# Mutating a minibinder against a Streptomyces Knr4/Smi1-like protein

The target was a Knr4/Smi1-like domain-containing protein from Streptomyces.

Target sequence: MTYELPVWSQITEWLRRNAPRSYAQLHEGATPDALAHTRARLGTALPEELSAMLRMNNGVQIDPNDPDGMRPRPSGKFISDFYGILPTYLITRVNEHMNAVYNDGERDGEWKQHWIPFAVESDWLYGLFVDGATGAVGSWSDGGPIEENVHPSLSAWLEESFHLMQSRADVYNEMVVWDIDGLDQEDLDQLT

Starting binder: MKREEFKRKQREFFALVRGEKTPENAREALRLFRRMVELKKEMGEDPEEFIIIFQYYLRKKFGI

Backbone model:
């Protein structure tokens, strides 16, 4: 049984038509084996919406020249606030990082087993996770407090993201570029 | 040290882009852009998409 995620198809079709340089940064869909491996490594089920998105596109490519293996090219950061959607292998690495940061010492238990990171800014200090139990989206920032239920679902986050892309982004030289008036200083600091 | 300089120049660049549209601000923003491209190259990074993004902001704000 294959669950579809129509808003993701709308985003990728828009990119294909309007911003082909950004579109080119999407991976092919994750294989069933890659998804099964990811679920096994995480020790929790992947929500259907996240699985559907990854089956269509396994996140965005990482810049091969990035020395840390973490950062997409600018064209792959087409979501507002410069989130890059993670391929499955980075989902597991970011999860390991989150456990190391938030479940160490006094912070033990702050990162829950059923939280699955799926999008990050360039240095993993800011990111989004989906709650595997509820489907809601939460966020983290720079070792600070984790915010739950920022969006009711992955699809709700994508719908808002697509709306912002259509209303606040532009296309320049085949890639998505964001209107600077809509960016806060924190996002500008993370642009590169 | 080059990465720190790049980040400082980037902050200065965006402060100008958010500021008043004046010939002096346009010249300084262009100078910062050129310096940041040099820094990208010195750091061994591909500047192509950085150039695209920052040219967009220069064009949109200052018409250059």
């Amino acid at each position: 049984m294959t669950y579809e995620l129509p808003v993701w198809s709308q985003i990728t079709e828009w990119l294909r038509r309007n911003a082909p340089r950004s579109y080119a940064q999407l991976h092919e869909g994750a294989t069933p084996d890659a998804l099964a491996h990811t679920r096994a490594r995480l020790g929790t089920a992947l929500p259907e919406e996240l699985s559907a998105m990854l089956r269509m596109n396994n996140g965005v490519q990482i810049d091969p020249n990035d020395p840390d293996g973490m950062r997409p090219r600018p064209s792959g950061k087409f979501i507002s606030d410069f989130y890059g959607i993670l391929p499955t292998y980075l989902i597991t690495r970011v999860n390991e990082h989150m456990n190391a940061v938030y479940n160490d010492g006094e912070r033990d238990g702050e990162w829950k087993q059923h939280w699955i990171p799926f999008a990050v800014e360039s240095d993993w200090l800011y990111g989004l996770f989906v709650d595997g139990a509820t489907g809601a989206v939460g966020s983290w920032s720079d070792g600070g407090p984790i915010e739950e239920n920022v969006h009711p679902s992955l699809s709700a986050w994508l719908e808002e993201s697509f709306h912002l892309m259509q209303s606040r982004a532009d296309v320049y030289n085949e890639m998505v570029v964001w209107d600077i008036d809509g960016l806060d200083q924190e996002d500008l600091d993370q642009l590169t | 040290m080059k990465r720190e300089e790049f980040k400082r120049k980037q902050r200065e660049f965006f402060a100008l882009v958010r500021g008043e549209k004046t010939p002096e601000n346009a010249r300084e923003a262009l100078r910062l852009f050129r310096r940041m491209v040099e820094l990208k190259k010195e750091m061994g990074e591909d500047p192509e998409e950085f150039i695209i993004i920052f040219q967009y902001y220069l064009r949109k704000k200052f018409g250059i």

All structures and binding effects here were computed, and none was tested by experiment.

1. With F50M, predicted binding improved. This position in the binder's third helix rested against target T192 both before and after. Flexible methionine may have fitted there more easily than a rigid ring, though the contacts did not explain the gain: binder E48 lost a salt bridge to target R73, and binder F54 left target L191. The mutant became the incumbent.

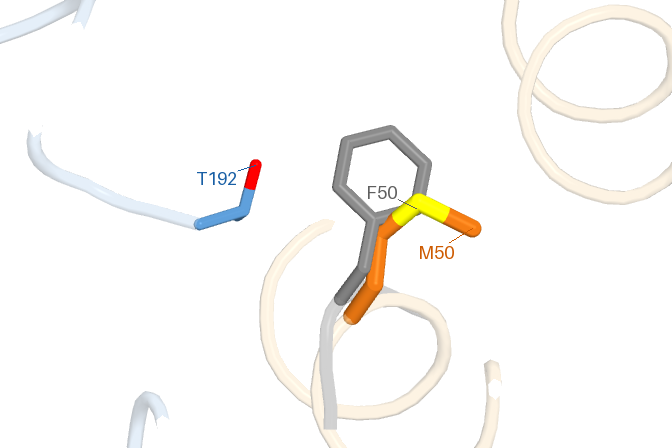
F50M beside target T192, with the old side chain in gray, the new one in orange and target residues in blue. In every panel, a dashed line is a polar contact in that particular model; the text counts only contacts that most of the models share.

2. Against the target, Q10F/Y56R was predicted to perform far worse than the incumbent. Q10, in the first helix, had hydrogen-bonded to target T192 and the L188 backbone. Y56, in the third, had lain against target D170, Y172 and V177 and hydrogen-bonded to D170. The mutant could not be placed reliably, and either mutation might have been responsible.

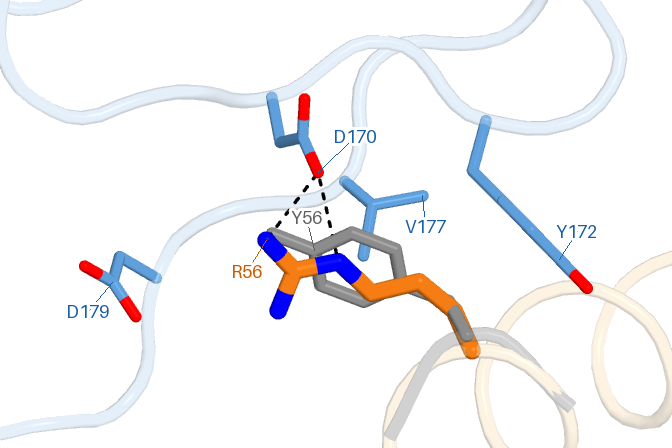
Y56R with target D170, Y172, V177 and D179.

3. In silico, the affinity of Q10H/Y56K fell far below the incumbent's. Again, no dependable complex emerged. Histidine can form hydrogen bonds and lysine might have paired with target D170, yet this combination evidently could not stand in for the glutamine and the aromatic ring.

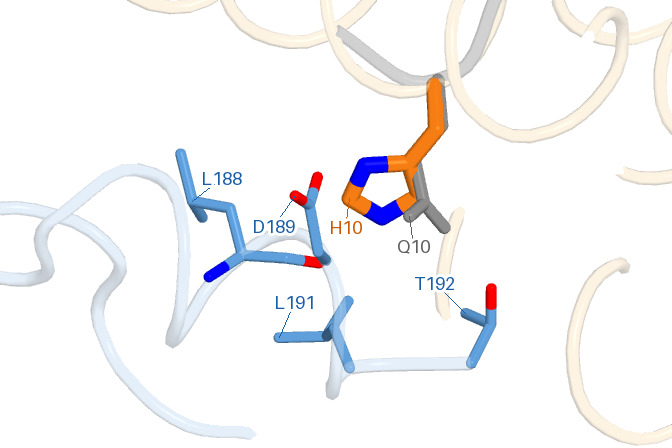
Q10H laid onto the earlier design's pose, with target L188, D189, L191 and T192.

4. Checked computationally, F14Y/Y56F looked like a wash. In the first helix, Y14 kept the contacts with target I180, L188 and L191 and added a hydrogen bond to the L188 backbone, while binder Q10 lost its own. F56 gave up the hydrogen bond to target D170 but preserved the packing, suggesting that the ring mattered more than the hydroxyl. The incumbent stayed.

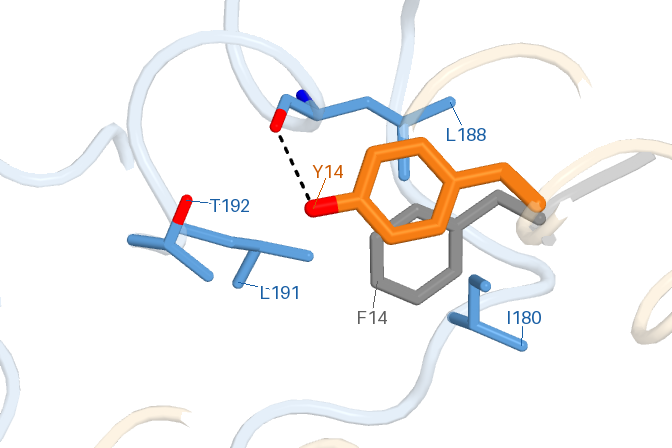
F14Y with target I180, L188, L191 and T192.

5. Compared with the incumbent, Y57N/K60R showed essentially no change in predicted affinity. Y57, in the third helix, had packed against target I180 and hydrogen-bonded to the W178 backbone, whereas the smaller asparagine only grazed I180. R60 formed a salt bridge with target D179, where lysine had held no lasting contact. A loss and a gain may have cancelled, and neither mutation was kept.

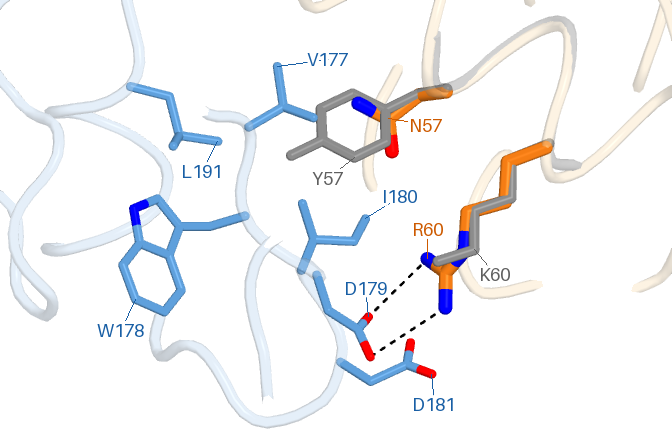
Y57N/K60R with target V177, W178, D179, I180, D181 and L191.

6. Carrying Q10E/D46Q, the binder was predicted to bind worse than the incumbent. E10 still hydrogen-bonded to target T192, but lost the bond to the L188 backbone and put a negative charge beside target D189, a plausible source of repulsion. In the binder's loop, position 46 traded a faint contact with target R73 for an equally faint one with N65.

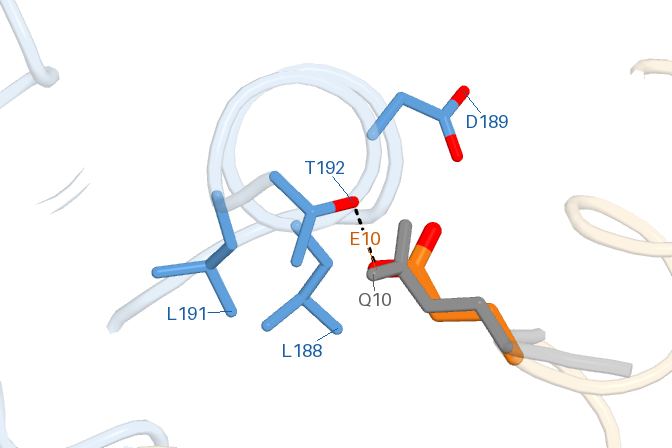
Q10E with target L188, D189, L191 and T192.

7. With K40E/D46E, modelled binding weakened. K40, in the second helix, had brushed target T192, and D46 had brushed target R73. Neither glutamate found a stable partner. Such marginal contacts explained little, although reversing the charge at 40 may have been unfavorable near the acidic end of the target chain.

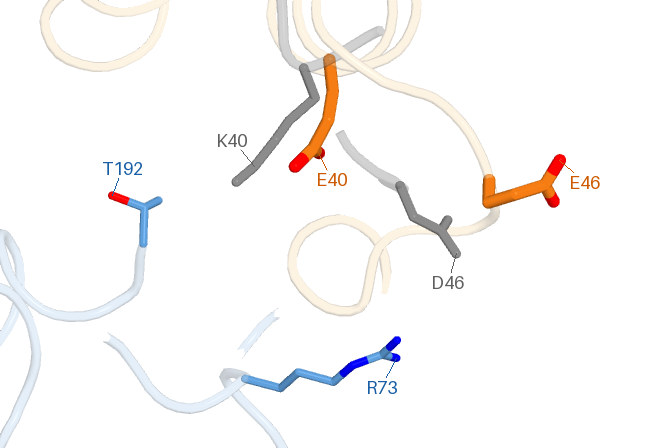
K40E/D46E with target R73 and T192.

8. E49K/F54Q was predicted to perform far worse against the target than the incumbent, and had no reliable binding pose. E49, in the third helix, had nestled among target R21, R73, P74, S75 and M175, forming a salt bridge with R73 and hydrogen bonds to the side chain and backbone of S75. Lysine would probably be repelled by those arginines, though removing F54's packing against target T192 could also have contributed.

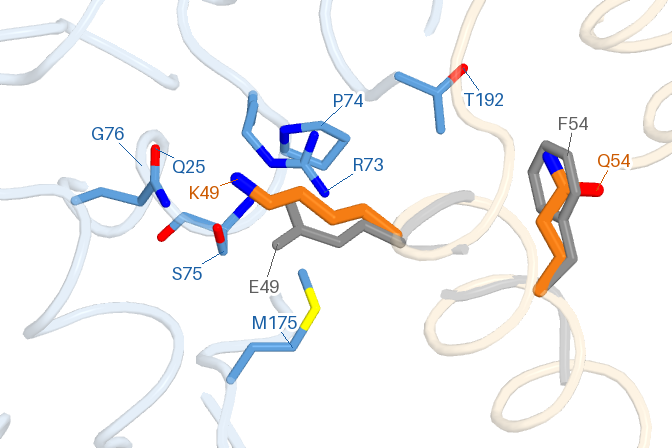
E49K/F54Q laid onto the earlier design's pose, with target residues including R73, P74, S75, M175 and T192.

9. The computed affinity of E49G declined relative to the incumbent. Glycine lost the salt bridge and both hydrogen bonds, leaving only slight contact with target P74 and M175, and binder I53 also slipped off P74. This single mutation showed that position 49 mattered, probably through its acidic side chain, though glycine can also loosen a helix.

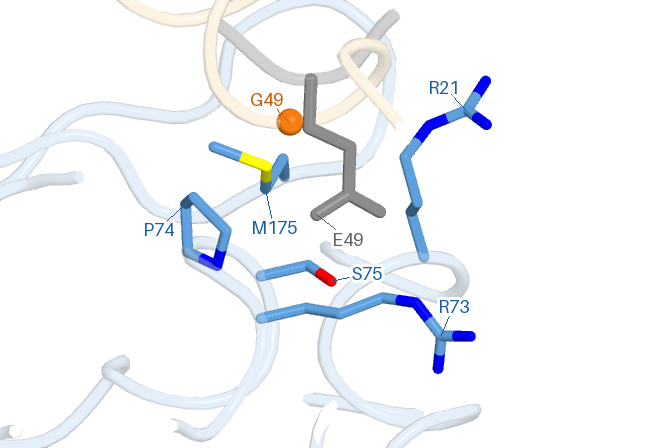
E49G with target R21, R73, P74, S75 and M175.

10. Checked in silico, E49D/Y57W looked like an upgrade. The shorter aspartate kept both hydrogen bonds to target S75 and moved the salt bridge from R73 to R21, which binder E48 now also leaned against. W57 dropped the hydrogen bond to the target's W178 backbone but spread its larger ring across D179 and I180. Either change could have supplied the gain, and both passed into the new incumbent.

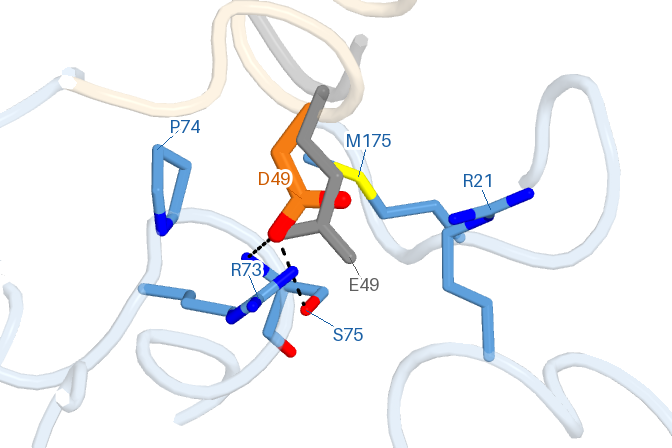
E49D with target R21, R73, P74, S75 and M175.

11. Relative to the incumbent, V17L/Q55R showed a loss of predicted affinity. V17, in the first helix, had packed against target I180, but leucine only skimmed it, perhaps because its shape fitted less well. In the third helix, Q55 had lightly contacted target Y172 and N173, and arginine merely brushed Y172. Longer side chains brought no extra packing at either position.

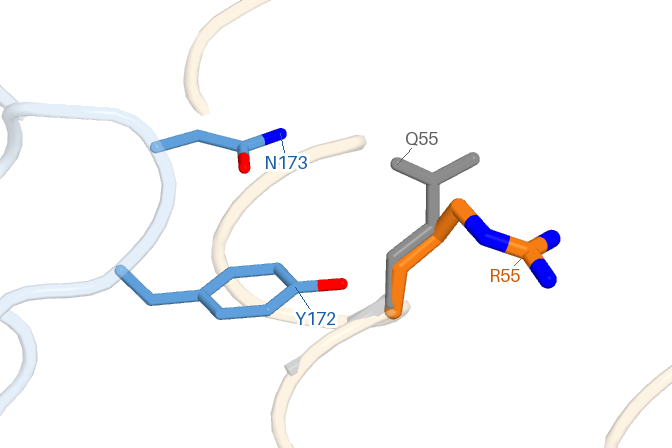
Q55R with target Y172 and N173.

12. Carrying Q55E/Y56W, the binder was expected to bind worse than the incumbent. E55 packed against target Y172, while W56 preserved tyrosine's interactions and reached on to target W178 and D179. However, binder E48 lost its salt bridge to target R21, and binder F54 left target T192. The bulkier ring may have shifted the helix, or the added acid may have suited this acidic target poorly.

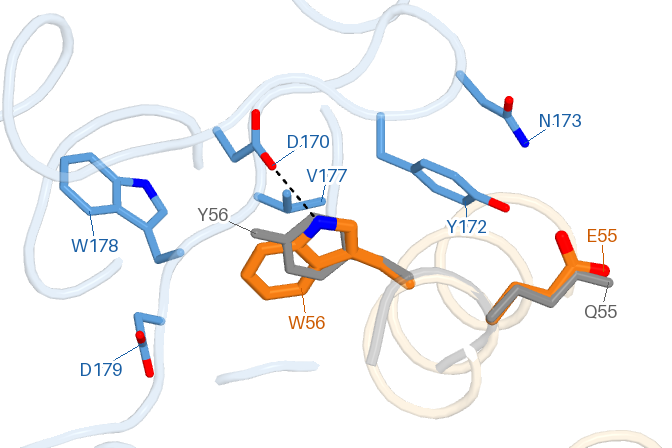
Q55E/Y56W with target D170, Y172, N173, V177, W178 and D179.

13. With Y56R, predicted binding weakened sharply, and no trustworthy pose remained. This mutation was therefore damaging even with Q10 intact. Together with the earlier lysine and phenylalanine mutants, it suggested that the patch formed by target D170, Y172 and V177 favored aromatic packing over a positive partner for D170.

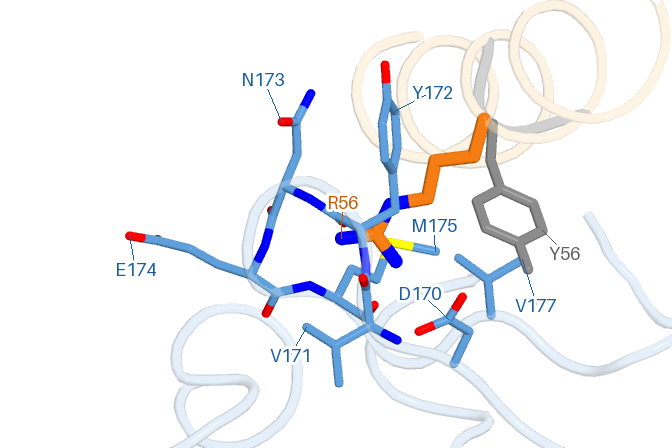
Y56R laid onto the earlier design's pose, with target residues including D170, Y172, M175 and V177.

14. Against the target, K7M/D49P performed far worse than the incumbent in the predictions. M7, in the first helix, reached target D189, where lysine had made no persistent contact. P49 still touched target S75 but lost both hydrogen bonds, the salt bridge to R21 and the remaining packing. Proline can also distort a helix, making it the likelier culprit, though it was not tried alone.

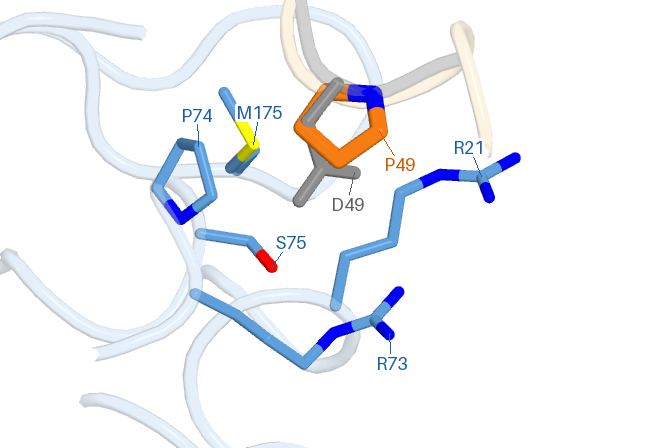
D49P with target R21, R73, P74, S75 and M175.

15. In silico, the affinity of R11S/K40F dropped below the incumbent's. R11, in the first helix, had packed against target Q185 and formed a salt bridge with D189, while serine offered just a hydrogen bond to Q185. F40 found no lasting contact, and binder E45 ended up near the like-charged target D63. Removing two positive charges probably hurt against such an acidic surface.

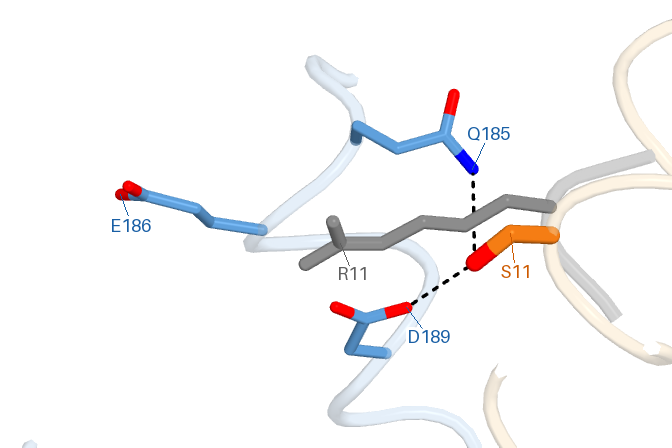
R11S with target Q185, E186 and D189.

16. Checked computationally, I53V/F54M looked about even with the incumbent. Both third-helix positions loosened their hold, 53 on target M175 and 54 on target T192. Binder F6 and F14 picked up packing against T192, which may have compensated, and binder Q10 gained a hydrogen bond to target D189 as binder R11 lost its salt bridge there. Neither mutation was kept.

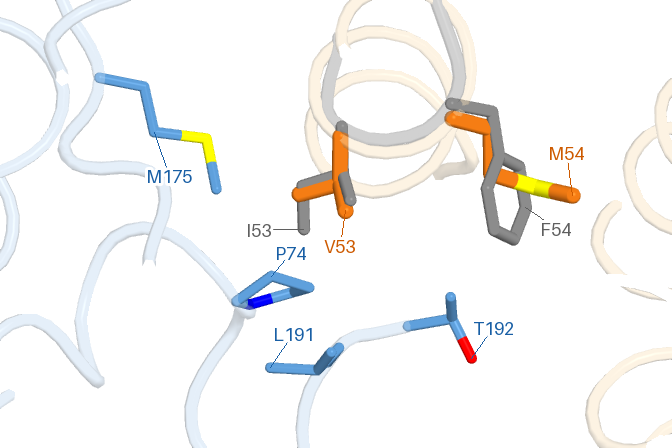
I53V/F54M with target P74, M175, L191 and T192.

17. Compared with the incumbent, F14H/I52S showed a gain in predicted affinity. H14 kept its packing against target I180 and L188, left L191 and hydrogen-bonded to target Q185, as binder R18 now did too. In the third helix, I52 had lain against target R21, Y172, N173 and M175. Serine retained the packing with the last two and hydrogen-bonded to R21 and N173. Both sites offered polar partners that the hydrophobic residues could not use, which may explain the gain, though the credit could not be divided. Both mutations were kept.

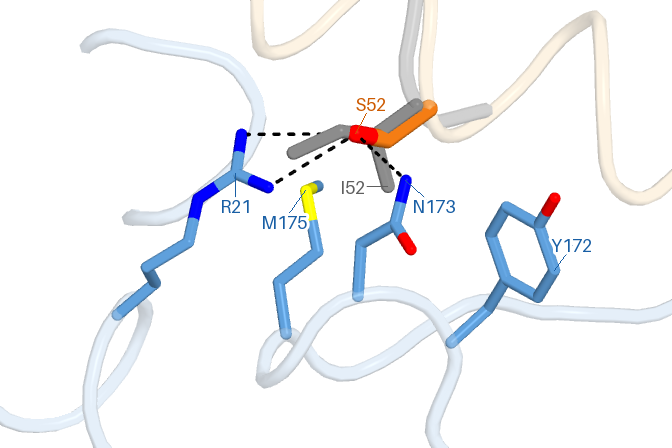
I52S with target R21, Y172, N173 and M175.

The best design overall was F14H/E49D/F50M/I52S/Y57W. It was predicted to bind far better than the starting design, with a confidently modelled interface.

Final binder: MKREEFKRKQREFHALVRGEKTPENAREALRLFRRMVELKKEMGEDPEDMISIFQYWLRKKFGI

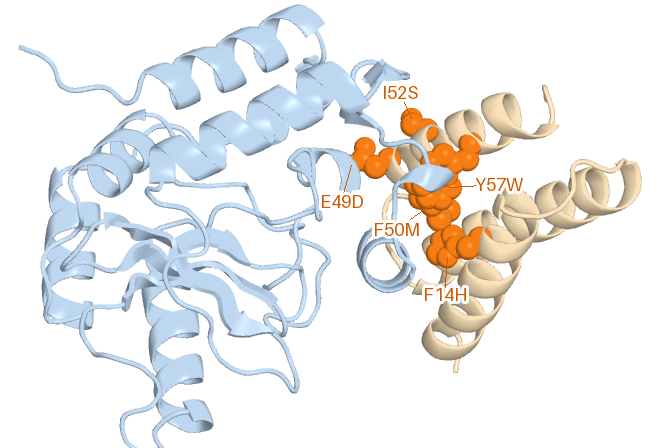
The whole final complex, with the target in pale blue, the binder in pale orange and side chains that differ from the start as orange spheres.

For this target, the predictions favored two anchors on the binder's third helix: an acid at 49, bonding to target S75 and a neighboring arginine, and a tyrosine-sized ring at 56, against target D170, Y172 and V177. Methionine suited position 50, beside target T192. Serine at 52, facing target R21 and N173, and tryptophan at 57, over target I180, each improved predicted binding as part of a pair.

On the first helix, the favored design had Q10 hydrogen-bonding to target T192, R11 pairing with target D189, H14 combining packing with a hydrogen bond to target Q185, and compact V17 against target I180. The predictions argued against lysine, glycine or proline at 49 and a basic residue at 56. Less firmly, since these changes came only in pairs, they disfavored an acid at 10, longer or charged replacements at 17 and 55, and losing the positive charges at 11 and 40.